Designing a minibinder against PatD

The binding site on PatD, a heterocyst frequency control protein from Cyanophyceae, poses a problem of mixed chemistry. Its helical surface sets nonpolar side chains among arginines and lysine, so a binder must cover greasy patches while accommodating positive charge. All structures and binding effects here are computed estimates, and only experiments could confirm them.

Target sequence: MQYLGDQLAEWVRSLSQLQQLVLDEDENTAIILQQTAVMQPQFRAIIAAIEAAALSPAVEQSLRPYQTEAHRRLRLMSVEGMKLRTARSPETLAQVRSQLKAHLDQLQQFAIAMTNELG

Starting binder, 73 residues: SEEEKQKELDKLYEKFKDATEKRVKENDPSEEGKKEAKSFIKLVKKVVDNGEGDGLDDEIFEMIKETLEEAIN

The predicted pose of the binder on its target:
């Protein structure tokens, strides 16, 4: 279980770093898009670690909704990152940043919930 | 069907790639501009392709489609 906990902690640190990038009013959209792309392989490593941990069926079942929702949020974030590169107005950029922040807040909650289920 | 959605996204991706390459050639043909365009095209390809493993529901499909269509125009 230490390996899975370490993977989750690394993912939480990456989420926090991306949250700070999104809050920065600089328009370095390429970095935000690249950092979003890093989040997906990290999450896939967490999924693999869960499968390898041989958790009880009850614990594994309790984690599955968080896995599904986190993956969906990561895909939505990737699309929002694309919008940052294509956006042509300050209003669209602000909306995209707000959506990215909302997704990241949700992912943080999922990471906390998953950590608690492993508890 | 998810196969039909993915085929539509693949077609839009190719139009996006062509439009982006044309735009950089016409507006910013420097080596830096070409590299940036290639990097962006690769990242978009990863977004379009990720649906194959995880399913492609209507919301994700429409968001990717809308974003690609805006980038083409």
């Amino acid at each position: 279980m230490q390996y899975l906990g370490d993977q989750l902690a690394e993912w939480v640190r990456s989420l926090s770093q991306l949250q700070q990038l999104v809050l920065d009013e600089d328009e370095n959209t390429a970095i935000i898009l690249q950092q979003t792309a890093v989040m997906q392989p990290q999450f896939r490593a967490i999924i693999a670690a869960i499968e390898a941990a041989a958790l009880s069926p009850a614990v594994e079942q309790s984690l599955r909704p968080y896995q599904t929702e986190a993956h969906r949020r990561l895909r939505l974030m990737s699309v929002e990152g694309m919008k940052l590169r294509t956006a042509r107005s300050p209003e669209t950029l602000a909306q995209v940043r707000s959506q990215l922040k909302a997704h990241l807040d949700q992912l943080q909650q999922f990471a906390i919930a998953m950590t608690n289920e492993l508890g | 069907s998810e196969e039909e959605k993915q085929k539509e996204l693949d077609k839009l991706y190719e139009k996006f790639k062509d439009a982006t390459e044309k735009r950089v050639k016409e507006n910013d043909p420097s080596e830096e501009g070409k590299k940036e365009a290639k990097s962006f095209i690769k990242l978009v390809k990863k977004v379009v392709d990720n649906g194959e493993g995880d399913g492609l529901d209507d919301e994700i499909f429409e968001m990717i489609k809308e974003t690609l269509e805006e980038a083409i125009n």

At the start, the binder's second and third helices lie against target Leu33, Val79 and Met82, while its acidic residues pair with target Arg44, Arg72 and Arg85. Each step alters the parent, meaning the best design so far, and is compared with it. Substitutions are always in the binder.

1. What happens with lysine in place of Phe40, on the second helix? The variant outperforms the parent in silico by a wide margin and replaces it. Phenylalanine lay against target Leu33, Arg85 and Thr86, and lysine keeps the last two, despite bringing like charge near the arginine. Binder Ser39 gains a hydrogen bond to Arg85, while binder Phe16 reaches target Thr86 and binder Leu43 reaches target Met82. A flexible side chain may let these neighbours settle more closely.

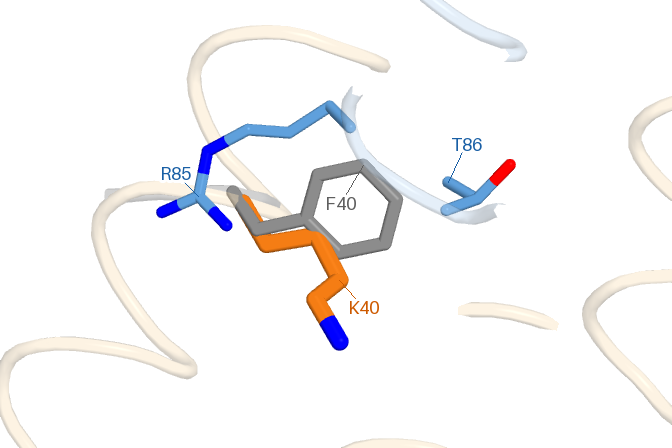
Lysine in place of Phe40 near target Arg85 and Thr86, with the old binder laid onto the new pose, the old side chain gray, the new one orange and target residues blue. These views use one predicted model apiece and draw its polar contacts as dashes; a bond that most other predictions lack is treated as absent in the text.

2. What comes of combining tyrosine in place of Leu43, phenylalanine in place of Ile60, alanine in place of Met63 and serine in place of Thr67? The set is predicted to be beneficial and is carried forward. Tyr43 adds target Gly81 to leucine's contacts with Met82 and Arg85. On the third helix, Phe60 extends from target Arg75 to Val79, while the smaller Ala63 and Ser67 keep only target Val79 and Lys83, respectively. The rings plausibly cover more surface, but no single substitution can be credited.

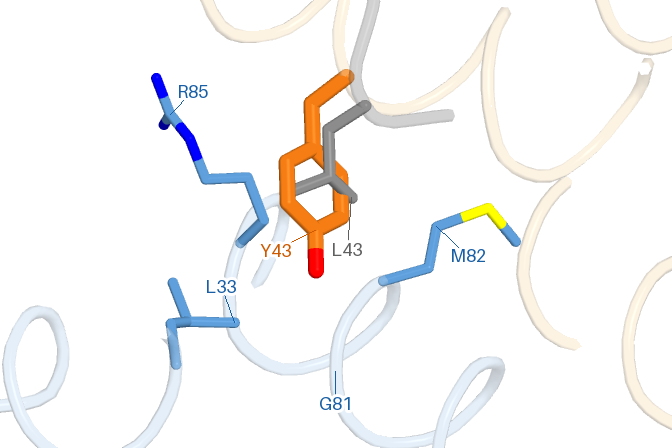
Tyrosine in place of Leu43, with target Leu33, Gly81, Met82 and Arg85.

3. How does alanine in place of Val44, on the second helix, fare? It is expected to hurt badly, so the parent stays. Alanine still touches target Met82, as valine did, but binder Glu36 loses its salt bridge to target Arg85 and binder Lys40 leaves target Thr86. Valine's branches may help seat this helix.

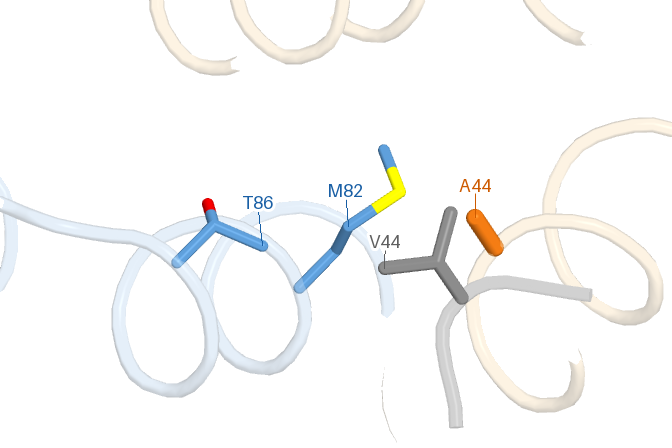
Alanine in place of Val44, with target Met82 and Thr86.

4. What about tryptophan in place of Arg23, arginine in place of Lys40, leucine in place of Phe60 and alanine in place of Glu70? This variant severely underperforms in silico and is dropped. Trp23 only grazes target Arg88, against which arginine rested. Arg40 trades lysine's packing for a hydrogen bond to the backbone of target Arg85 and brings its charge near Arg88. Leu60 exchanges target Val79 for Leu76, and Ala70 gives up the hydrogen bond to target Thr92. Any of these could contribute.

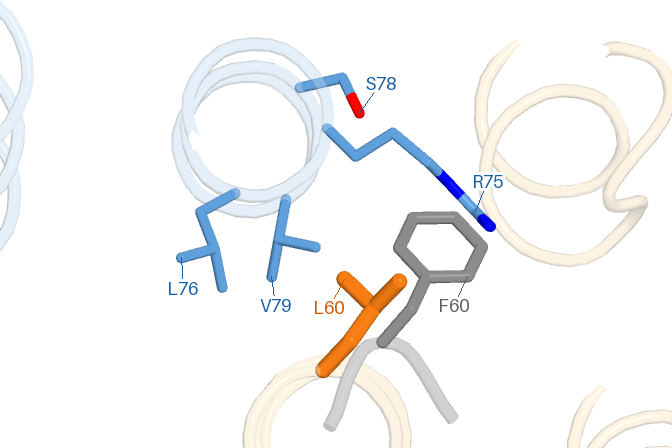
Leucine in place of Phe60, with target Arg75, Leu76, Ser78 and Val79.

5. What follows from asparagine in place of Glu36 with serine in place of Val44? The pair is predicted to be strongly deleterious and is discarded. Uncharged Asn36 loses glutamate's salt bridge to target Arg85 and finds no lasting partner. Ser44 still meets target Met82, but a small polar group is probably a poorer match for methionine than valine is.

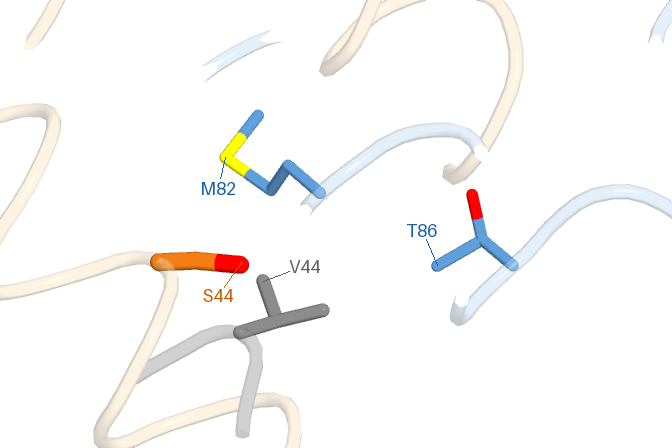
Serine in place of Val44, with target Met82 and Thr86.

6. How does the binder respond to tyrosine in place of Phe16, glutamine in place of Tyr43, threonine in place of Val47 and leucine in place of Asp54? Together they are expected to hurt greatly, and none is kept. Tyr16 and Thr47 preserve contact with target Thr86 and Met82, respectively, but Gln43 loses target Gly81 and Met82. In the loop, Leu54 leaves target His71 and loses the backbone hydrogen bond to target Arg75. Thinner cover over Met82 and a looser loop are both plausible causes.

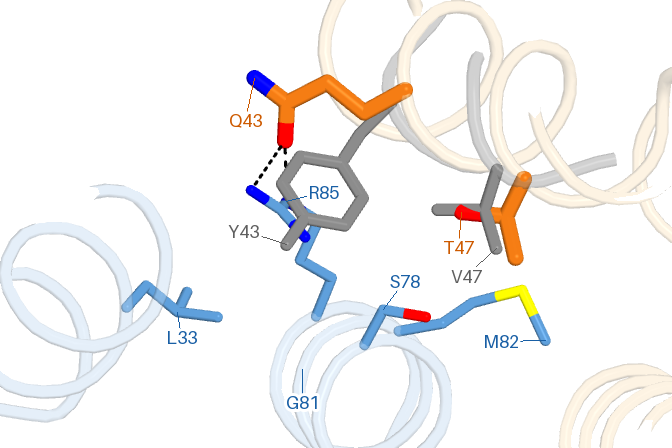
Glutamine in place of Tyr43 and threonine in place of Val47, with target Leu33, Ser78, Gly81, Met82 and Arg85.

7. What is the effect of glutamate in place of Gly55, alanine in place of Glu59, valine in place of Phe60 and arginine in place of Ala63? The combination underperforms in silico, leaving the parent unchanged. Glu55 loses glycine's backbone hydrogen bond to target Arg75, Ala59 loses the salt bridge to target Arg72, and Val60 no longer reaches target Val79. Arg63 gains a salt bridge to target Glu80 but sits near positive target Lys83. The new pairing apparently cannot offset the losses.

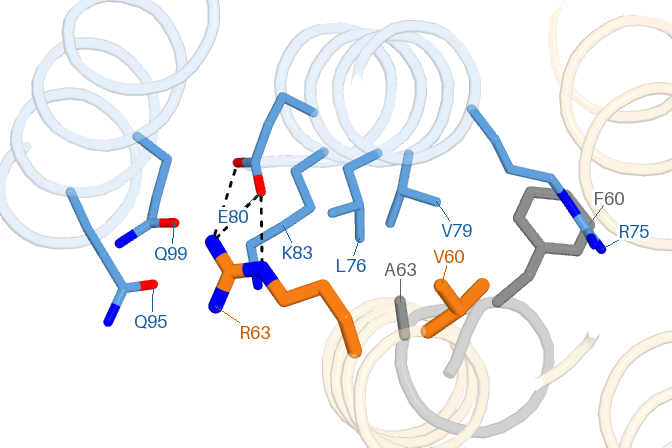
Arginine in place of Ala63 and valine in place of Phe60, with target Arg75, Leu76, Val79, Glu80, Lys83, Gln95 and Gln99.

8. What results from aspartate in place of Glu36 with isoleucine in place of Val47? These substitutions are expected to help, and the variant becomes the parent. The shorter Asp36 keeps the salt bridge to target Arg85 and adds a backbone hydrogen bond with it. The longer Ile47 keeps target Met82 and also reaches Ser78. Both retain their chemistry while seemingly refining the fit, though their shares cannot be separated.

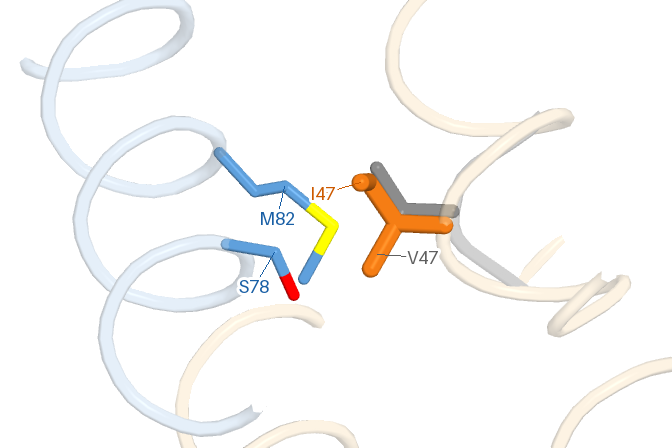
Isoleucine in place of Val47, with target Ser78 and Met82.

9. What happens with tyrosine in place of Arg23, phenylalanine in place of Lys40, serine in place of Phe60 and tyrosine in place of Glu69? The set is predicted to be highly deleterious and is rejected. The binder shifts on the target. Phe40 adds target Met82 to lysine's contacts, but Tyr23 leaves target Arg88 and Ser60 abandons target Arg75 and Val79. Position 69 has no steady contact either way. The result agrees with step 1 in favoring lysine at 40, without isolating it.

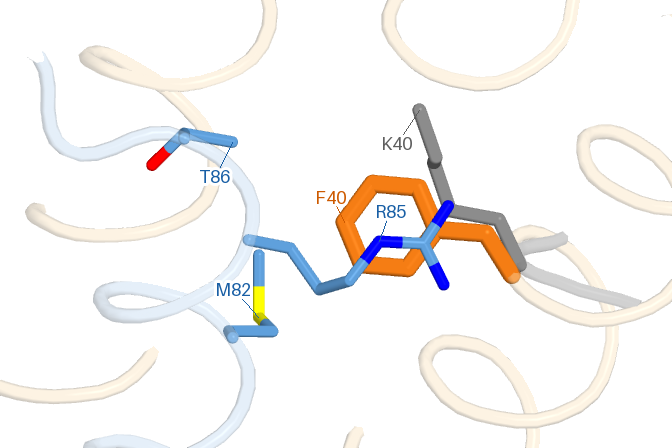
Phenylalanine in place of Lys40, with the old binder laid onto the new pose, near target Met82, Arg85 and Thr86.

10. How does alanine in place of Val44 fare now that the parent carries Asp36 and Ile47? It underperforms by a wide margin in silico and is not adopted. Alanine scarcely reaches target Met82, and binder Asp36 loses its backbone hydrogen bond with target Arg85. The larger Ile47 nearby evidently does not make up for valine's packing.

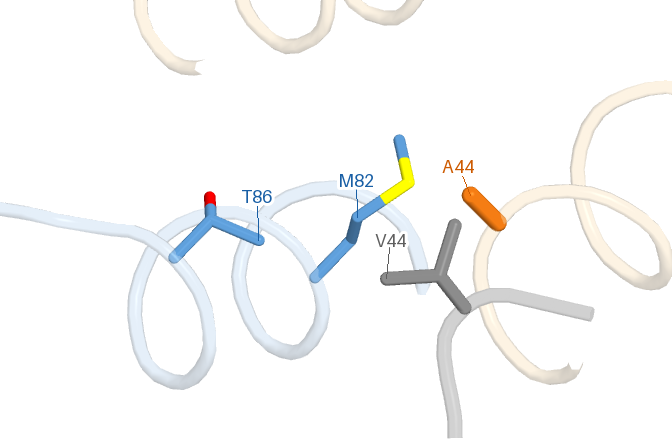
Alanine in place of Val44, beside target Met82 and Thr86.

11. What does arginine in place of Ser67, on the third helix, do? It is expected to hurt substantially, so serine stays. Serine touched only target Lys83, whereas arginine also meets target Met82 and hydrogen-bonds to Thr86, including its backbone. These added contacts do not explain the result, though crowding is one possibility.

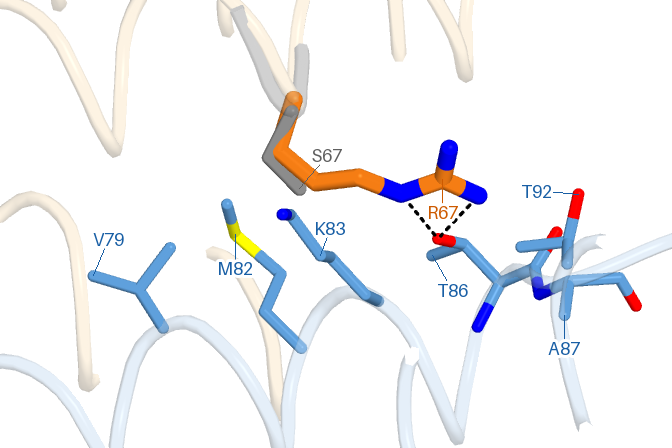
Arginine in place of Ser67, with target Val79, Met82, Lys83, Thr86, Ala87 and Thr92.

12. What about alanine in place of Val44 together with lysine in place of Glu66? A large deleterious effect is predicted, and the parent is retained. Neither residue at 66 holds steadily to the target. Ala44 slips from target Met82, and binder Asp36 loses its salt bridge and hydrogen bond with target Arg85. Step 10 suggests that alanine alone could account for the loss.

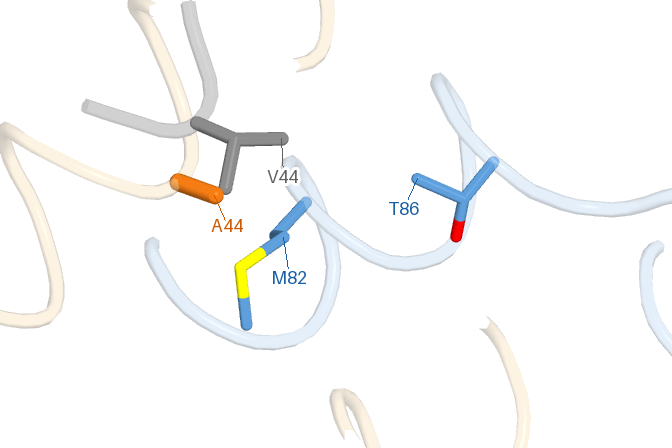
Alanine in place of Val44, shown with target Met82 and Thr86.

13. What is the outcome with tyrosine in place of Ser67? The variant underperforms sharply in silico and is set aside. Tyrosine adds target Met82 and Thr86 to serine's contact with Lys83, hydrogen-bonding to the threonine. However, binder Phe16 and Ala71 lose Thr86, and binder Asn73 loses its backbone hydrogen bond with target Arg88. Since arginine also fared poorly here despite its different chemistry, bulk is the likely problem.

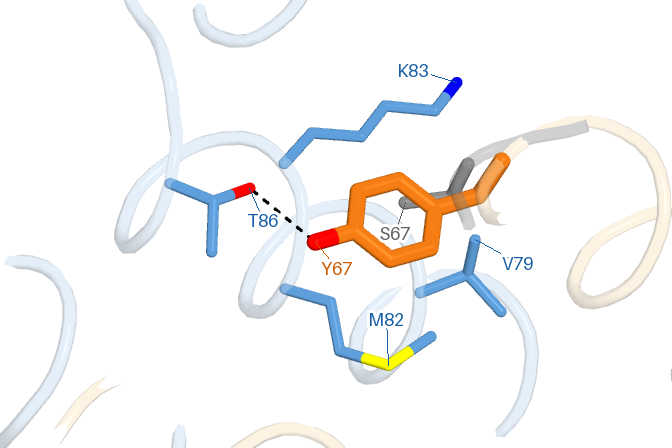
Tyrosine in place of Ser67, with target Val79, Met82, Lys83 and Thr86.

14. What comes of tryptophan in place of Ile64 with phenylalanine in place of Leu68? The pair is expected to hurt severely and is dropped. In the parent, both third-helix residues only brush target Met82, and Ile64 also brushes Val79. The variant cannot be placed reliably on the target, so its contacts are unknown. The rings may disrupt either the interface or the binder's own core.

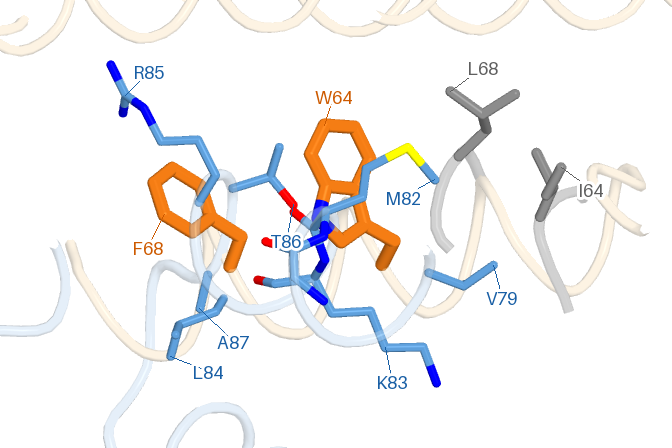
Tryptophan in place of Ile64 and phenylalanine in place of Leu68, with the variant laid onto the earlier design's pose, near target Val79 and Gly81 through Ala87.

15. Does glutamate in place of Lys25, on the first helix, matter? It is predicted to be neutral, and the parent stands. Neither side chain makes lasting contact with the target, so the charge reversal is probably too remote to exploit the site's arginines.

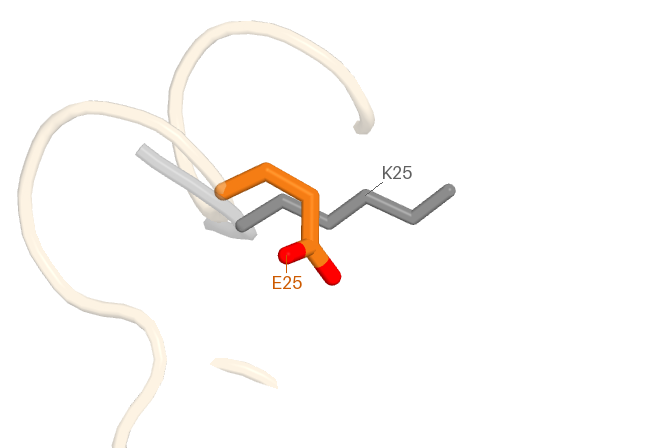
Glutamate in place of Lys25, with no target residue close enough to be drawn.

16. How does leucine in place of Glu21, also on the first helix, compare? It performs about as well as the parent in silico and is not carried forward. Like glutamate, leucine has no steady target partner, so its nonpolar surface presumably has nothing there to cover.

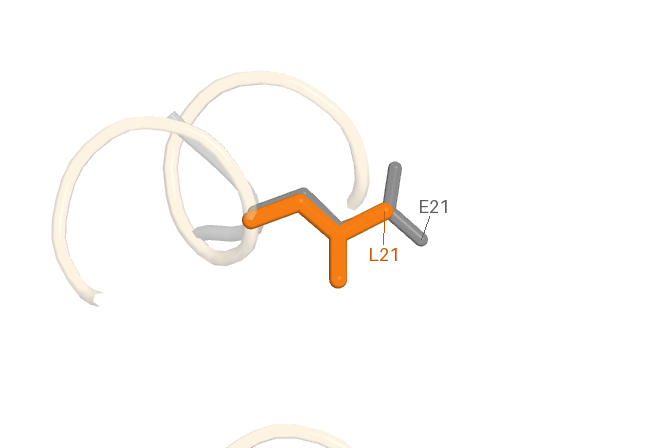
Leucine in place of Glu21, with no target residue near enough to be drawn.

17. What happens with leucine in place of Asp36? The substitution is predicted to be strongly deleterious, so aspartate remains. Leucine has a similar branched shape but no charge, and both the salt bridge and the backbone hydrogen bond with target Arg85 disappear. This isolated change supports the need for an acid here, as step 5 suggested.

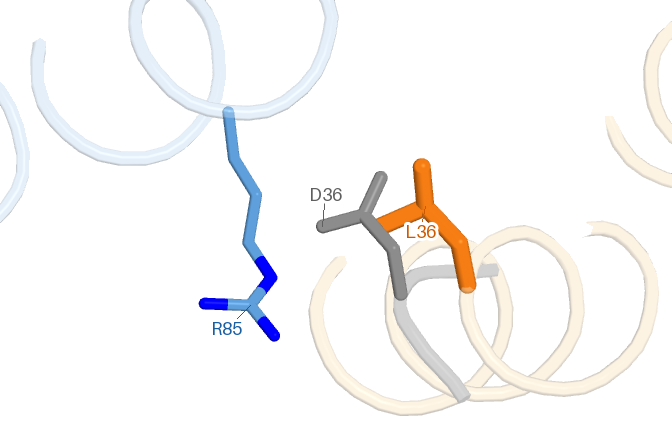
Leucine in place of Asp36, with target Arg85.

18. What follows from alanine in place of Val44 with lysine in place of Gly53? They are expected to hurt considerably, and neither is kept. Loop position 53 has no steady target contact before or after. Ala44 again hardly meets target Met82, and binder Asp36 loses its hold on target Arg85. New salt bridges from binder Asp57 and Glu59 to target Arg72 and Arg73 apparently do not compensate.

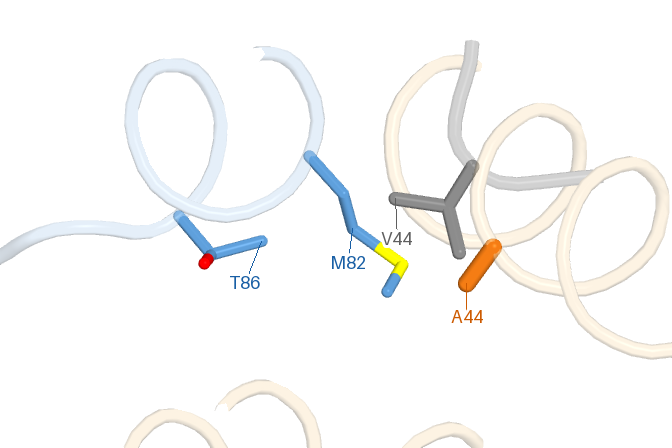
Alanine in place of Val44, near target Met82 and Thr86.

The best design is the one from step 8, carrying Asp36, Lys40, Tyr43, Ile47, Phe60, Ala63 and Ser67. It far outperforms the starting binder in silico, and its interface is predicted with confidence.

Final sequence: SEEEKQKELDKLYEKFKDATEKRVKENDPSEEGKKDAKSKIKYVKKIVDNGEGDGLDDEFFEAIKESLEEAIN

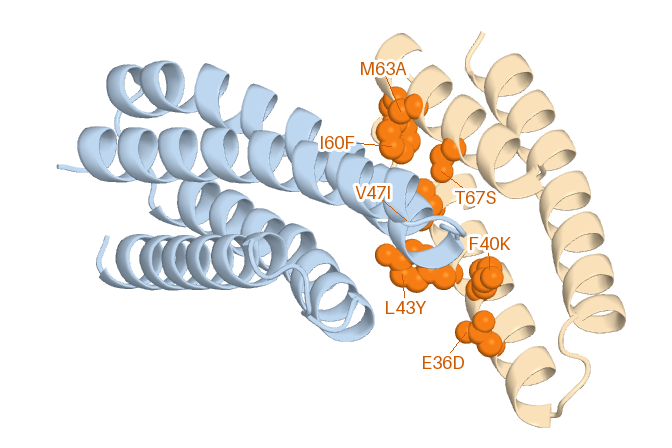
The whole final complex, with the target pale blue, the binder pale orange and side chains that differ from the start as orange spheres.

The predictions favor a binder that covers target Met82 and engages the nearby arginines. Single substitutions give the firmest guidance: valine at binder position 44 against Met82, an acid at 36 for target Arg85, lysine over phenylalanine at 40, and a small residue at 67 beside target Lys83. Combined substitutions lend weaker support to tyrosine at 43 and isoleucine at 47 around Met82, and to phenylalanine at 60 across target Arg75 and Val79. They also favor keeping binder Asp54 and Gly55 at Arg75, and Glu59 paired with target Arg72.

The predictions argue against shrinking Val44, removing the charge at 36, adding bulk at 67 or installing large rings at both 64 and 68. The changes tried at 21 and 25, away from the interface, make little computed difference. Extra contacts are not enough in themselves, since a side chain that gains them may displace its neighbours.